Engineer: The target is a DUF4274 domain-containing protein from Bacillaceae: MLGFEVPTVILENAACDFGTGLLMFHYADGYRMLEDPGEVLNSPLENWEKFLEEVYNKLINLEFTSQDISFNPELTNIQKYKLKKSNPNIPELLINKSPGDVVDIFKI

The starting nanobody, numbered sequentially rather than by an antibody scheme, is: EVQLVESGGGLVQTGDSLRLSCAASGSTYTLLLMAWFRQAPGKQRELVARVYFNDKAEYADFAKVRFTISRDTAKQTVYLQMSSLRPEDTAVYYCAVRLNARDYWGQGTQVTVSS

The two are predicted to dock like this:
């Protein structure tokens, strides 16, 4: 993908769910941002930094209209421990399963 | 748009301490990276210290021992505690924040350290 145009359009859609945002955060390597923020925030990859910064802020400020689609980041207990050690005030919503139903993305 | 208001600068003597403050307003977003820079007369602006949203701090070599950066997330404020000040620390100190991959700067606060 040449940039983050498609994920950004999804993120800025008024109907974007919290779980969708959480999915995009982790798939864009949000774990790295949480573990070592300098690697993201000082990155020459401006579009990656901008996208992660935007989705992070929307997640922590609850700037989504719904929480109906569950996403599980699937972080191990060791990964959560390391994140909490380096980031003691990390919002739990970033590292745990989001509320809602598991969505079946199959369709005929 | 973000507005930055710096305070705490002044004239002090060698060995004194100062605490600089910078309050950010005009945005409801949590600022993920806040920093202090300084510019001495005739020199380029240089990083003093930066602090991330997880409170991890990074310092320029000259600042590692004598300066401490910190932030208060609820107030969107960044601080620079400067100890054992020396005449070479004389500079205009600038607060900076990054939002959406763009840097925003304060007007600067003068710190003058006399011998």
């Amino acid at each position: 993908m040449l940039g983050f145009e498609v994920p950004t359009v999804i993120l800025e859609n008024a109907a974007c769910d919290f779980g969708t945002g959480l999915l995009m955060f982790h798939y864009a390597d949000g774990y790295r941002m949480l573990e070592d923020p300098g690697e993201v925030l000082n990155s020459p990859l401006e579009n990656w930094e901008k996208f992660l910064e935007e989705v992070y802020n929307k997640l922590i400020n609850l700037e989504f209209t719904s929480q109906d689609i569950s996403f599980n980041p699937e972080l191990t207990n060791i990964q959560k421990y390391k994140l909490k050690k380096s980031n003691p005030n990390i919002p739990e919503l970033l590292i745990n399963k989001s509320p809602g139903d598991v969505v079946d993305i199959f369709k005929i | 748009e973000v507005q930055l208001v710096e305070s705490g600068g002044g004239l002090v003597q060698t060995g004194d301490s100062l605490r600089l403050s910078c309050a950010a307003s005009g945005s409801t977003y949590t600022l993920l990276l806040m920093a202090w820079f300084r510019q001495a007369p005739g020199k380029q602006r240089e990083l003093v210290a930066r602090v991330y949203f997880n409170d991890k701090a990074e310092y320029a070599d000259f600042a590692k021992v004598r300066f401490t950066i910190s932030r208060d997330t609820a107030k969107q404020t960044v601080y620079l505690q400067m100890s054992s000040l020396r005449p070479e620390d004389t500079a205009v100190y600038y607060c900076a924040v990054r939002l959406n991959a763009r840097d925003y700067w304060g007007q600067g606060t003068q710190v003058t350290v006399s011998s």

Analyst: Every structure and outcome here reflects a computational prediction, not a laboratory measurement.

Engineer: The first round is T30V in CDR1. The binder's Thr30 touches target Ile60 and makes a backbone hydrogen bond to Asn57. What is the consequence for binding?

Analyst: Reduced predicted binding. The variant has no reliable pose, so contacts cannot explain why swapping a hydroxyl for a methyl hurts.

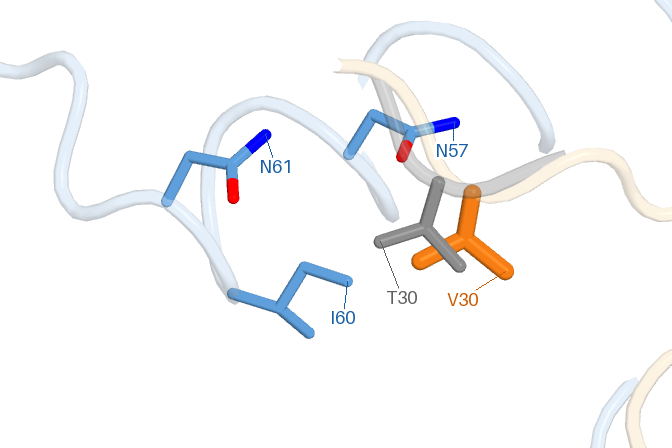
T30V near target Asn57, Ile60 and Asn61, with the old side chain gray, the new one orange and target residues blue. Dashes in these pictures mark polar contacts in a single prediction; the text goes by what most predictions agree on, which may be fewer bonds.

Engineer: In CDR2, Tyr52 lies against target Pro37, Gly38 and Leu41 and hydrogen-bonds to Asn42. Does Y52W strengthen binding?

Analyst: No, predicted binding gets weaker, and the placement is uncertain. The larger ring may fit this patch poorly.

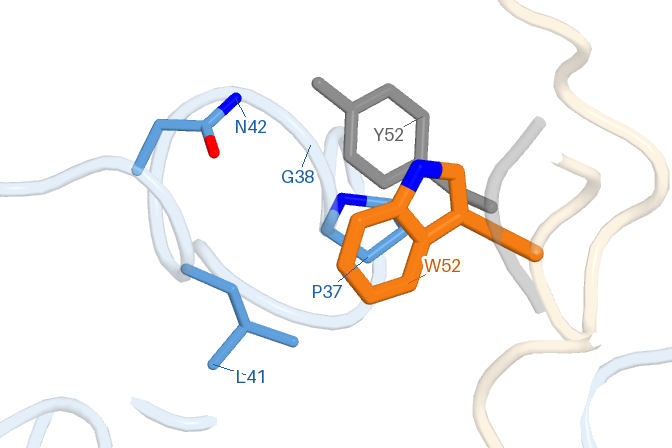
Y52W beside target Pro37, Gly38, Leu41 and Asn42.

Engineer: Next come R50Y, F53D and D55N in CDR2. Phe53 nestles among target Met33, Leu34, Pro37, Leu41 and Tyr56, while binder Arg50 and Asp55 graze target Asn42 and Asn89, respectively. Does the variant hold on as well?

Analyst: No, it is predicted to hold on less well, with no dependable pose. Putting a charge in a hydrophobic patch is a plausible cause, though not isolated here.

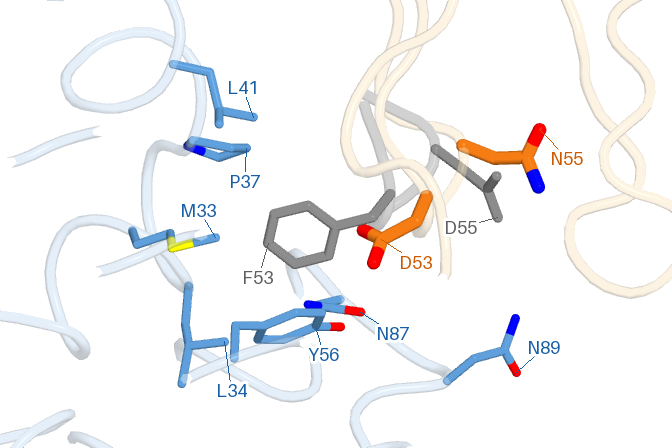
F53D and D55N laid onto the earlier pose, near target Met33, Pro37, Tyr56 and Asn89.

Engineer: What about Y29F, L32I and F53L? Binder Tyr29 touches target Asn57, Leu32 meets target Met33, Leu41, Glu53 and Tyr56, and binder Phe53 fills that hydrophobic patch.

Analyst: Modelled binding is reduced, again without a trustworthy pose. All three replacements are hydrophobic, so shape or the lost hydroxyl may matter.

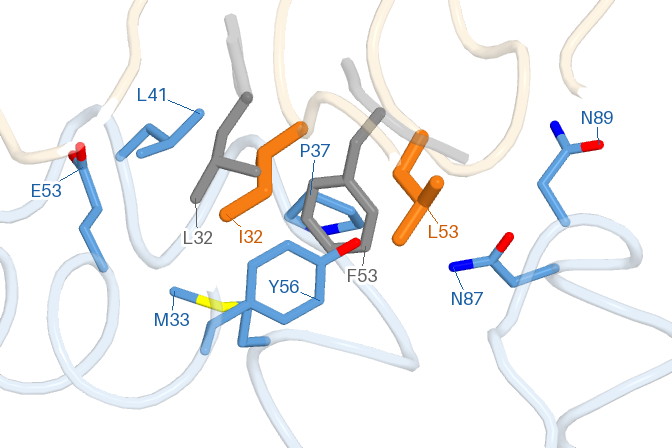
F53L and L32I near target Met33, Pro37, Leu41 and Tyr56.

Engineer: CDR1's Leu33 rests on target Leu41. Does L33I strengthen binding?

Analyst: No, predicted binding stays about the same. Isoleucine keeps that contact, apparently an equivalent hydrophobic partner. The starting design remains the running best.

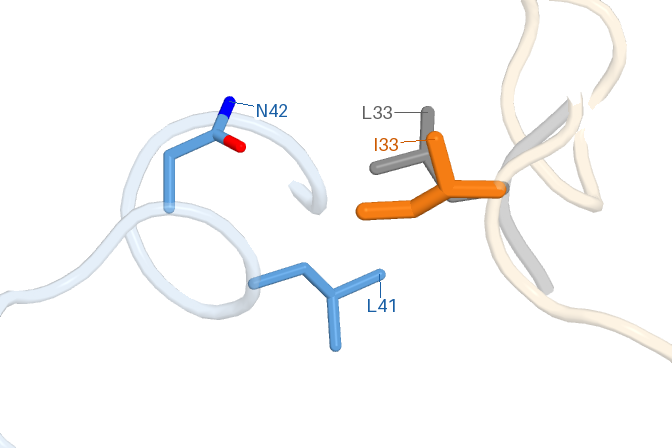
L33I beside target Leu41 and Asn42.

Engineer: Now T30V returns with L33A and L99H. Binder Thr30 meets target Asn57 and Ile60, Leu33 rests on target Leu41, and CDR3's Leu99 brushes target Glu53. Does this hold on as well?

Analyst: Yes, and far better in the prediction, making it the running best. Val30 keeps both of threonine's contacts and adds target Tyr56, Ala33 only skims target Leu41, and His99 leans on and hydrogen-bonds to target Glu53. Binder Arg98 gains packing against target Leu41, while binder Leu32, Tyr52 and Phe53 lose their links to target Tyr56, Asn42 and Leu41, respectively.

A hydrogen-bond donor plausibly suits glutamate better than leucine does, but no single mutation can take the credit. Since T30V alone hurt, its effect may depend on its companions.

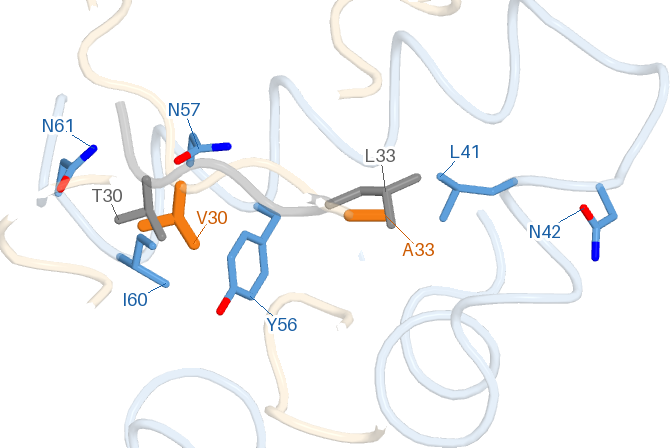
T30V and L33A near target Leu41, Tyr56, Asn57 and Ile60.

Engineer: On that design, what does F53D alone do? The binder's ring contacts target Met33, Leu34, Pro37 and Tyr56.

Analyst: Predicted binding is greatly reduced, and no convincing pose emerges. Aspartate probably sacrifices the ring's packing and is costly to bury among nonpolar side chains.

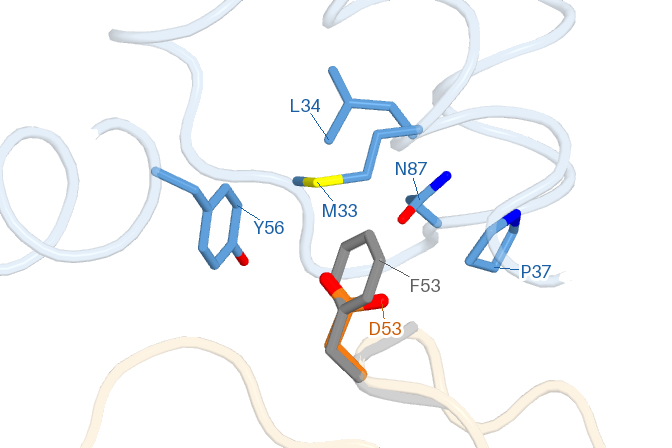
F53D laid onto the earlier pose, among target Met33, Leu34, Pro37 and Tyr56.

Engineer: Do Y29F, L32G and Y52K strengthen binding? Binder Tyr29 now touches target Glu53, Glu54 and Asn57; Leu32 meets target Leu41, Glu49 and Glu53; and Tyr52 covers target Pro37, Gly38 and Leu41.

Analyst: No, computed binding gets much weaker, with the pose unresolved. Losing a leucine and an aromatic ring together probably removes too much packing surface.

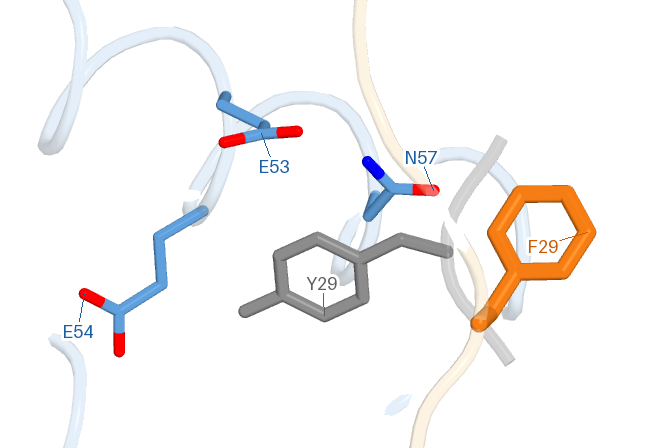
Y29F laid onto the earlier pose, near target Glu53, Glu54 and Asn57.

Engineer: CDR2's Lys56 just reaches target Glu35. Does K56L hold on as well?

Analyst: Yes, about as well in the model. Leucine settles against target Pro37, but this contact seems to add little, so lysine stays.

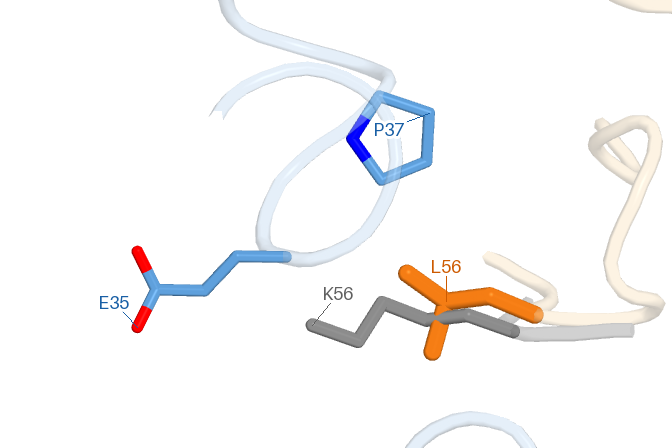
K56L near target Glu35 and Pro37.

Engineer: CDR1's Leu31 grazes target Glu53. How does L31F affect binding?

Analyst: Predicted binding is enhanced, and this becomes the running best. Phenylalanine still only grazes Glu53. Elsewhere, binder Thr28 and Tyr29 gain hydrogen bonds to target Asn61 and Glu53, binder Asn54 meets target Pro37, and binder Asn100 stops packing against target Lys50. The benefit may be indirect, through the loop's shape.

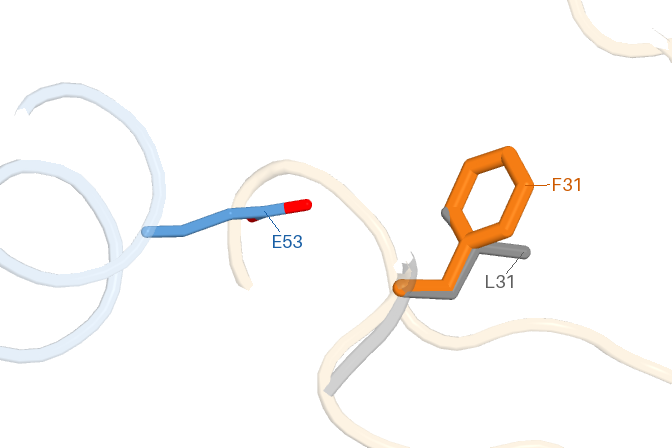
L31F beside target Glu53.

Engineer: Do T28K, N100R and A101G strengthen binding? Thr28 bonds to target Asn61. In CDR3, Asn100 makes a backbone hydrogen bond to target Glu53, and Ala101 touches target Glu46 and Lys50.

Analyst: No, predicted binding gets weaker. Arg100 keeps the backbone bond and adds a salt bridge to target Glu54, but Lys28 finds no stable partner and Gly101 hardly makes contact. Binder Tyr29 and Arg98 also lose hydrogen bonds. Those losses probably outweigh the bridge.

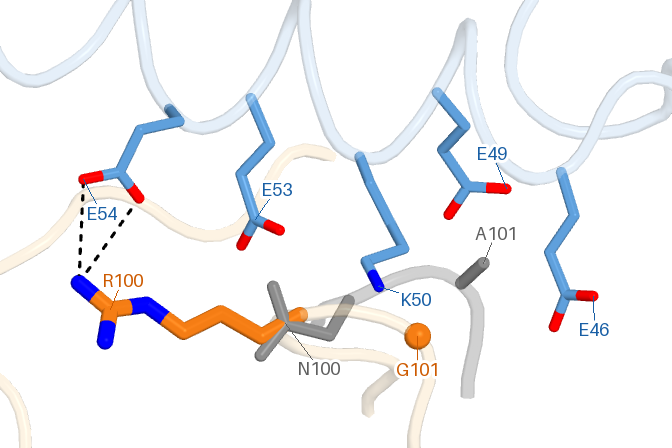
N100R and A101G near target Glu46, Lys50, Glu53 and Glu54.

Engineer: Take Y52F, F53Y and K56P. Both binder rings sit around target Pro37, and Lys56 now skims target Ser86. Is the hold as good?

Analyst: No, it is expected to be far poorer. Phe52 loses target Leu41, Tyr53 loses target Leu34, and binder Asn54 leaves Pro37. New hydrogen bonds, including one from Tyr53 to target Met33's backbone, apparently cannot replace that packing.

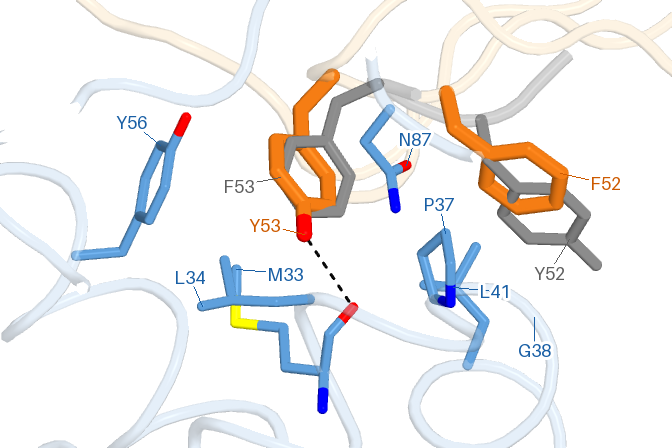
F53Y and Y52F among target Met33, Leu34, Pro37 and Leu41.

Engineer: What follows from T28S, Y29H and R98V? Binder Thr28 bonds to target Asn61, and Tyr29 engages target Glu53 and Asn57. CDR3's Arg98 hydrogen-bonds to target Leu41's backbone and forms a salt bridge with Glu49.

Analyst: Reduced binding, by prediction. His29 preserves tyrosine's contacts, but Ser28 loses its hydrogen bond and Val98 merely rests on Leu41. The missing polar links are the likely cost.

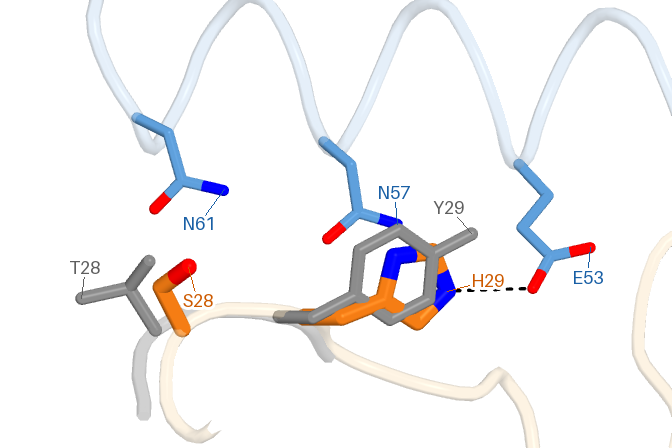
Y29H and T28S near target Glu53, Asn57 and Asn61.

Engineer: Do F31W, N54G and H99F strengthen binding? Binder Phe31 brushes target Glu53, His99 hydrogen-bonds to it, and Asn54 touches target Pro37 and Asn87.

Analyst: No, modelled binding gets much weaker. Gly54 makes backbone bonds to target Asn87 and Asn89, but Trp31 has no lasting contact, and binder Thr28 loses its bond. Phe99 cannot donate a hydrogen bond to Glu53, which may contribute.

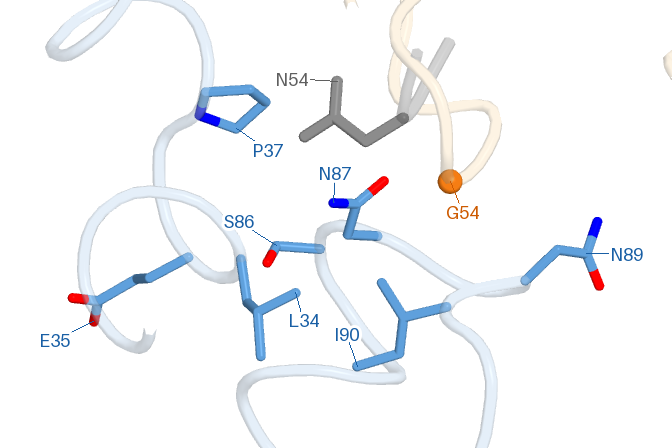
N54G near target Pro37, Asn87 and Asn89.

Engineer: CDR3's Arg102 forms a salt bridge with target Glu46 but sits near the target's positive Lys50. Does R102K hold on as well?

Analyst: Yes, the predicted hold is about equal, though lysine has no consistent contact. Lost attraction and relieved repulsion may cancel. Arginine stays.

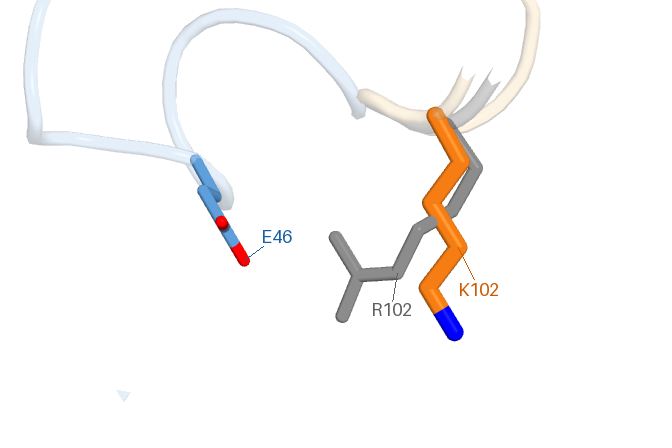
R102K near target Glu46.

Engineer: What is the consequence of H99V alone, replacing the binder histidine that bonds to target Glu53?

Analyst: Greatly reduced predicted binding. Valine scarcely reaches the glutamate, like leucine and phenylalanine before it, suggesting that the hydrogen bond matters.

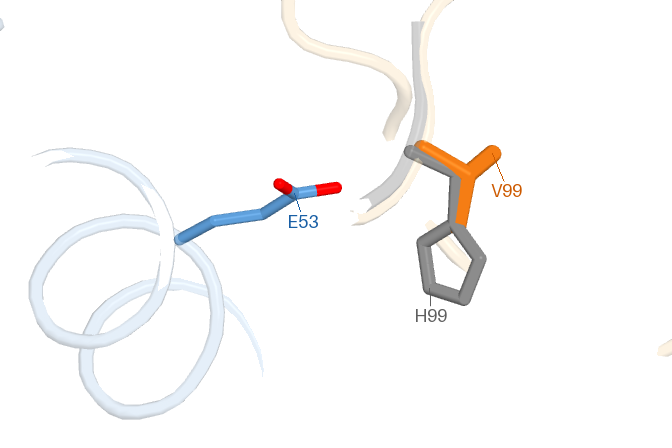
H99V beside target Glu53.

Engineer: Binder Val30 sits against target Tyr56 and Ile60, with a backbone bond to Asn57. Does V30E strengthen binding?

Analyst: No, computed binding gets far weaker. Glutamate retains only Ile60, and binder Thr28 and Tyr29 lose their hydrogen bonds. A charge on this nonpolar surface probably displaces the loop.

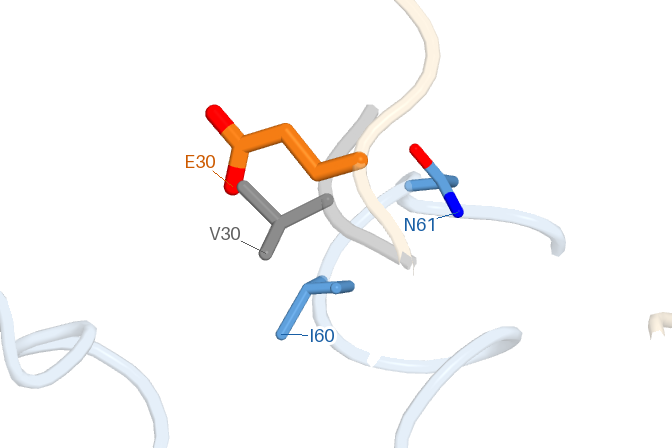
V30E near target Ile60 and Asn61, with the old binder laid onto the new pose.

Engineer: Y52N removes the binder ring covering target Pro37, Gly38 and Leu41. Does it hold on as well?

Analyst: No, far less well in the prediction. Asparagine keeps only Pro37, and two CDR1 hydrogen bonds vanish despite some new packing elsewhere. With tryptophan also unfavorable earlier, this patch seems to suit tyrosine's size and shape.

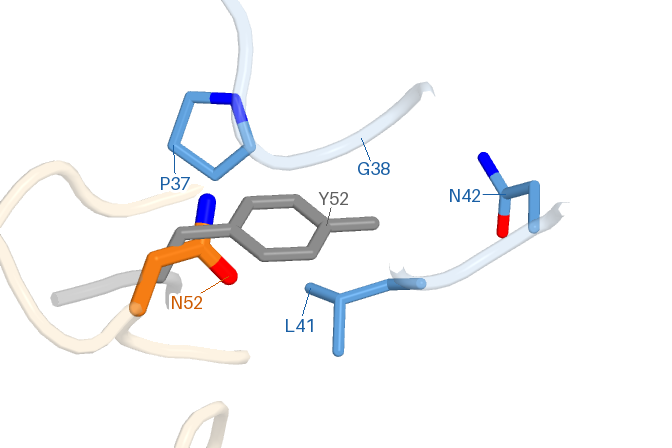
Y52N beside target Pro37, Gly38, Leu41 and Asn42.

Engineer: What do Y29R, F31I and N100R do? Binder Tyr29 and Asn100's backbone hydrogen-bond to target Glu53, which Phe31 brushes. Tyr29 also touches target Asn57.

Analyst: Predicted binding falls sharply. Both arginines form salt bridges with target Glu54, Arg29 adds one with target Glu63, and Ile31 remains peripheral. However, position 29 lets go of Glu53, binder Thr28 and Arg98 lose hydrogen bonds, and Leu32 leaves target Met33. Extra charge pairs again seem unable to offset a disturbed fit.

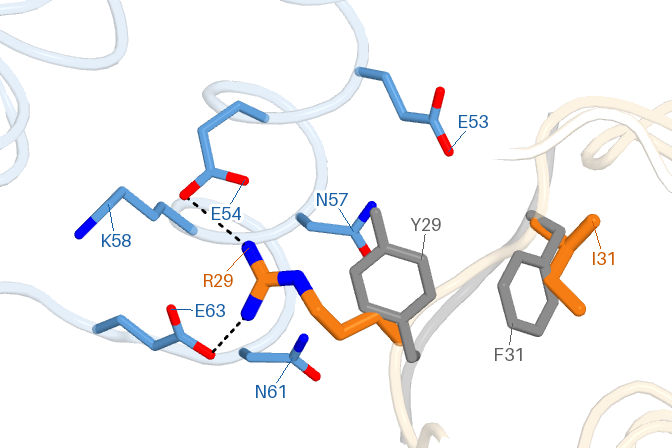
Y29R and F31I near target Glu53, Glu54, Asn57 and Glu63.

Engineer: Which design is best overall?

Analyst: The one carrying T30V, L31F, L33A and L99H, which has a confidently modelled interface and is predicted to bind far better than the start: EVQLVESGGGLVQTGDSLRLSCAASGSTYVFLAMAWFRQAPGKQRELVARVYFNDKAEYADFAKVRFTISRDTAKQTVYLQMSSLRPEDTAVYYCAVRHNARDYWGQGTQVTVSS

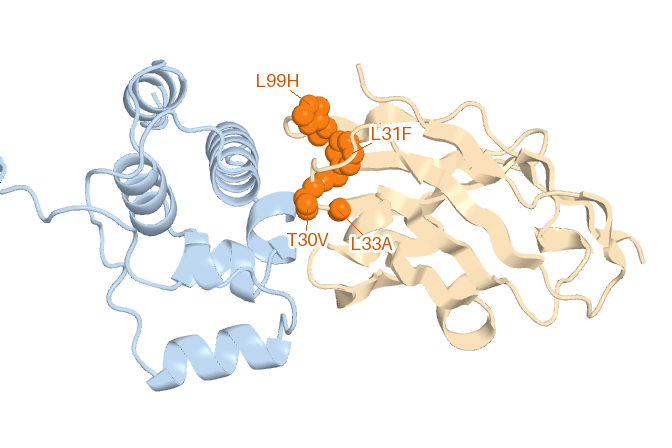
The final complex, with the target pale blue, the binder pale orange and side chains changed from the start as orange spheres.

Engineer: What does this target want from a binder?

Analyst: The predictions favor close hydrophobic packing on its helices: binder Phe53 against target Met33, Leu34, Pro37 and Tyr56; binder Tyr52 over target Pro37, Gly38 and Leu41; and binder Leu32 alongside. Position 30 suits a small, uncharged side chain, with valine favored in the company of Ala33 and His99. Phe31 appears to help indirectly.

They also favor well-placed polar partners, most clearly binder His99 for target Glu53. Binder Thr28 for target Asn61 and binder Arg98 for target Glu49 and Leu41 look useful too, though only combined mutations support that. L33I, K56L and R102K suggest some tolerance at those positions.

They disfavor acidic residues at binder positions 30 and 53, a much smaller or larger residue at 52, a nonpolar one at 99, and salt bridges gained at the expense of existing hydrogen bonds and packing.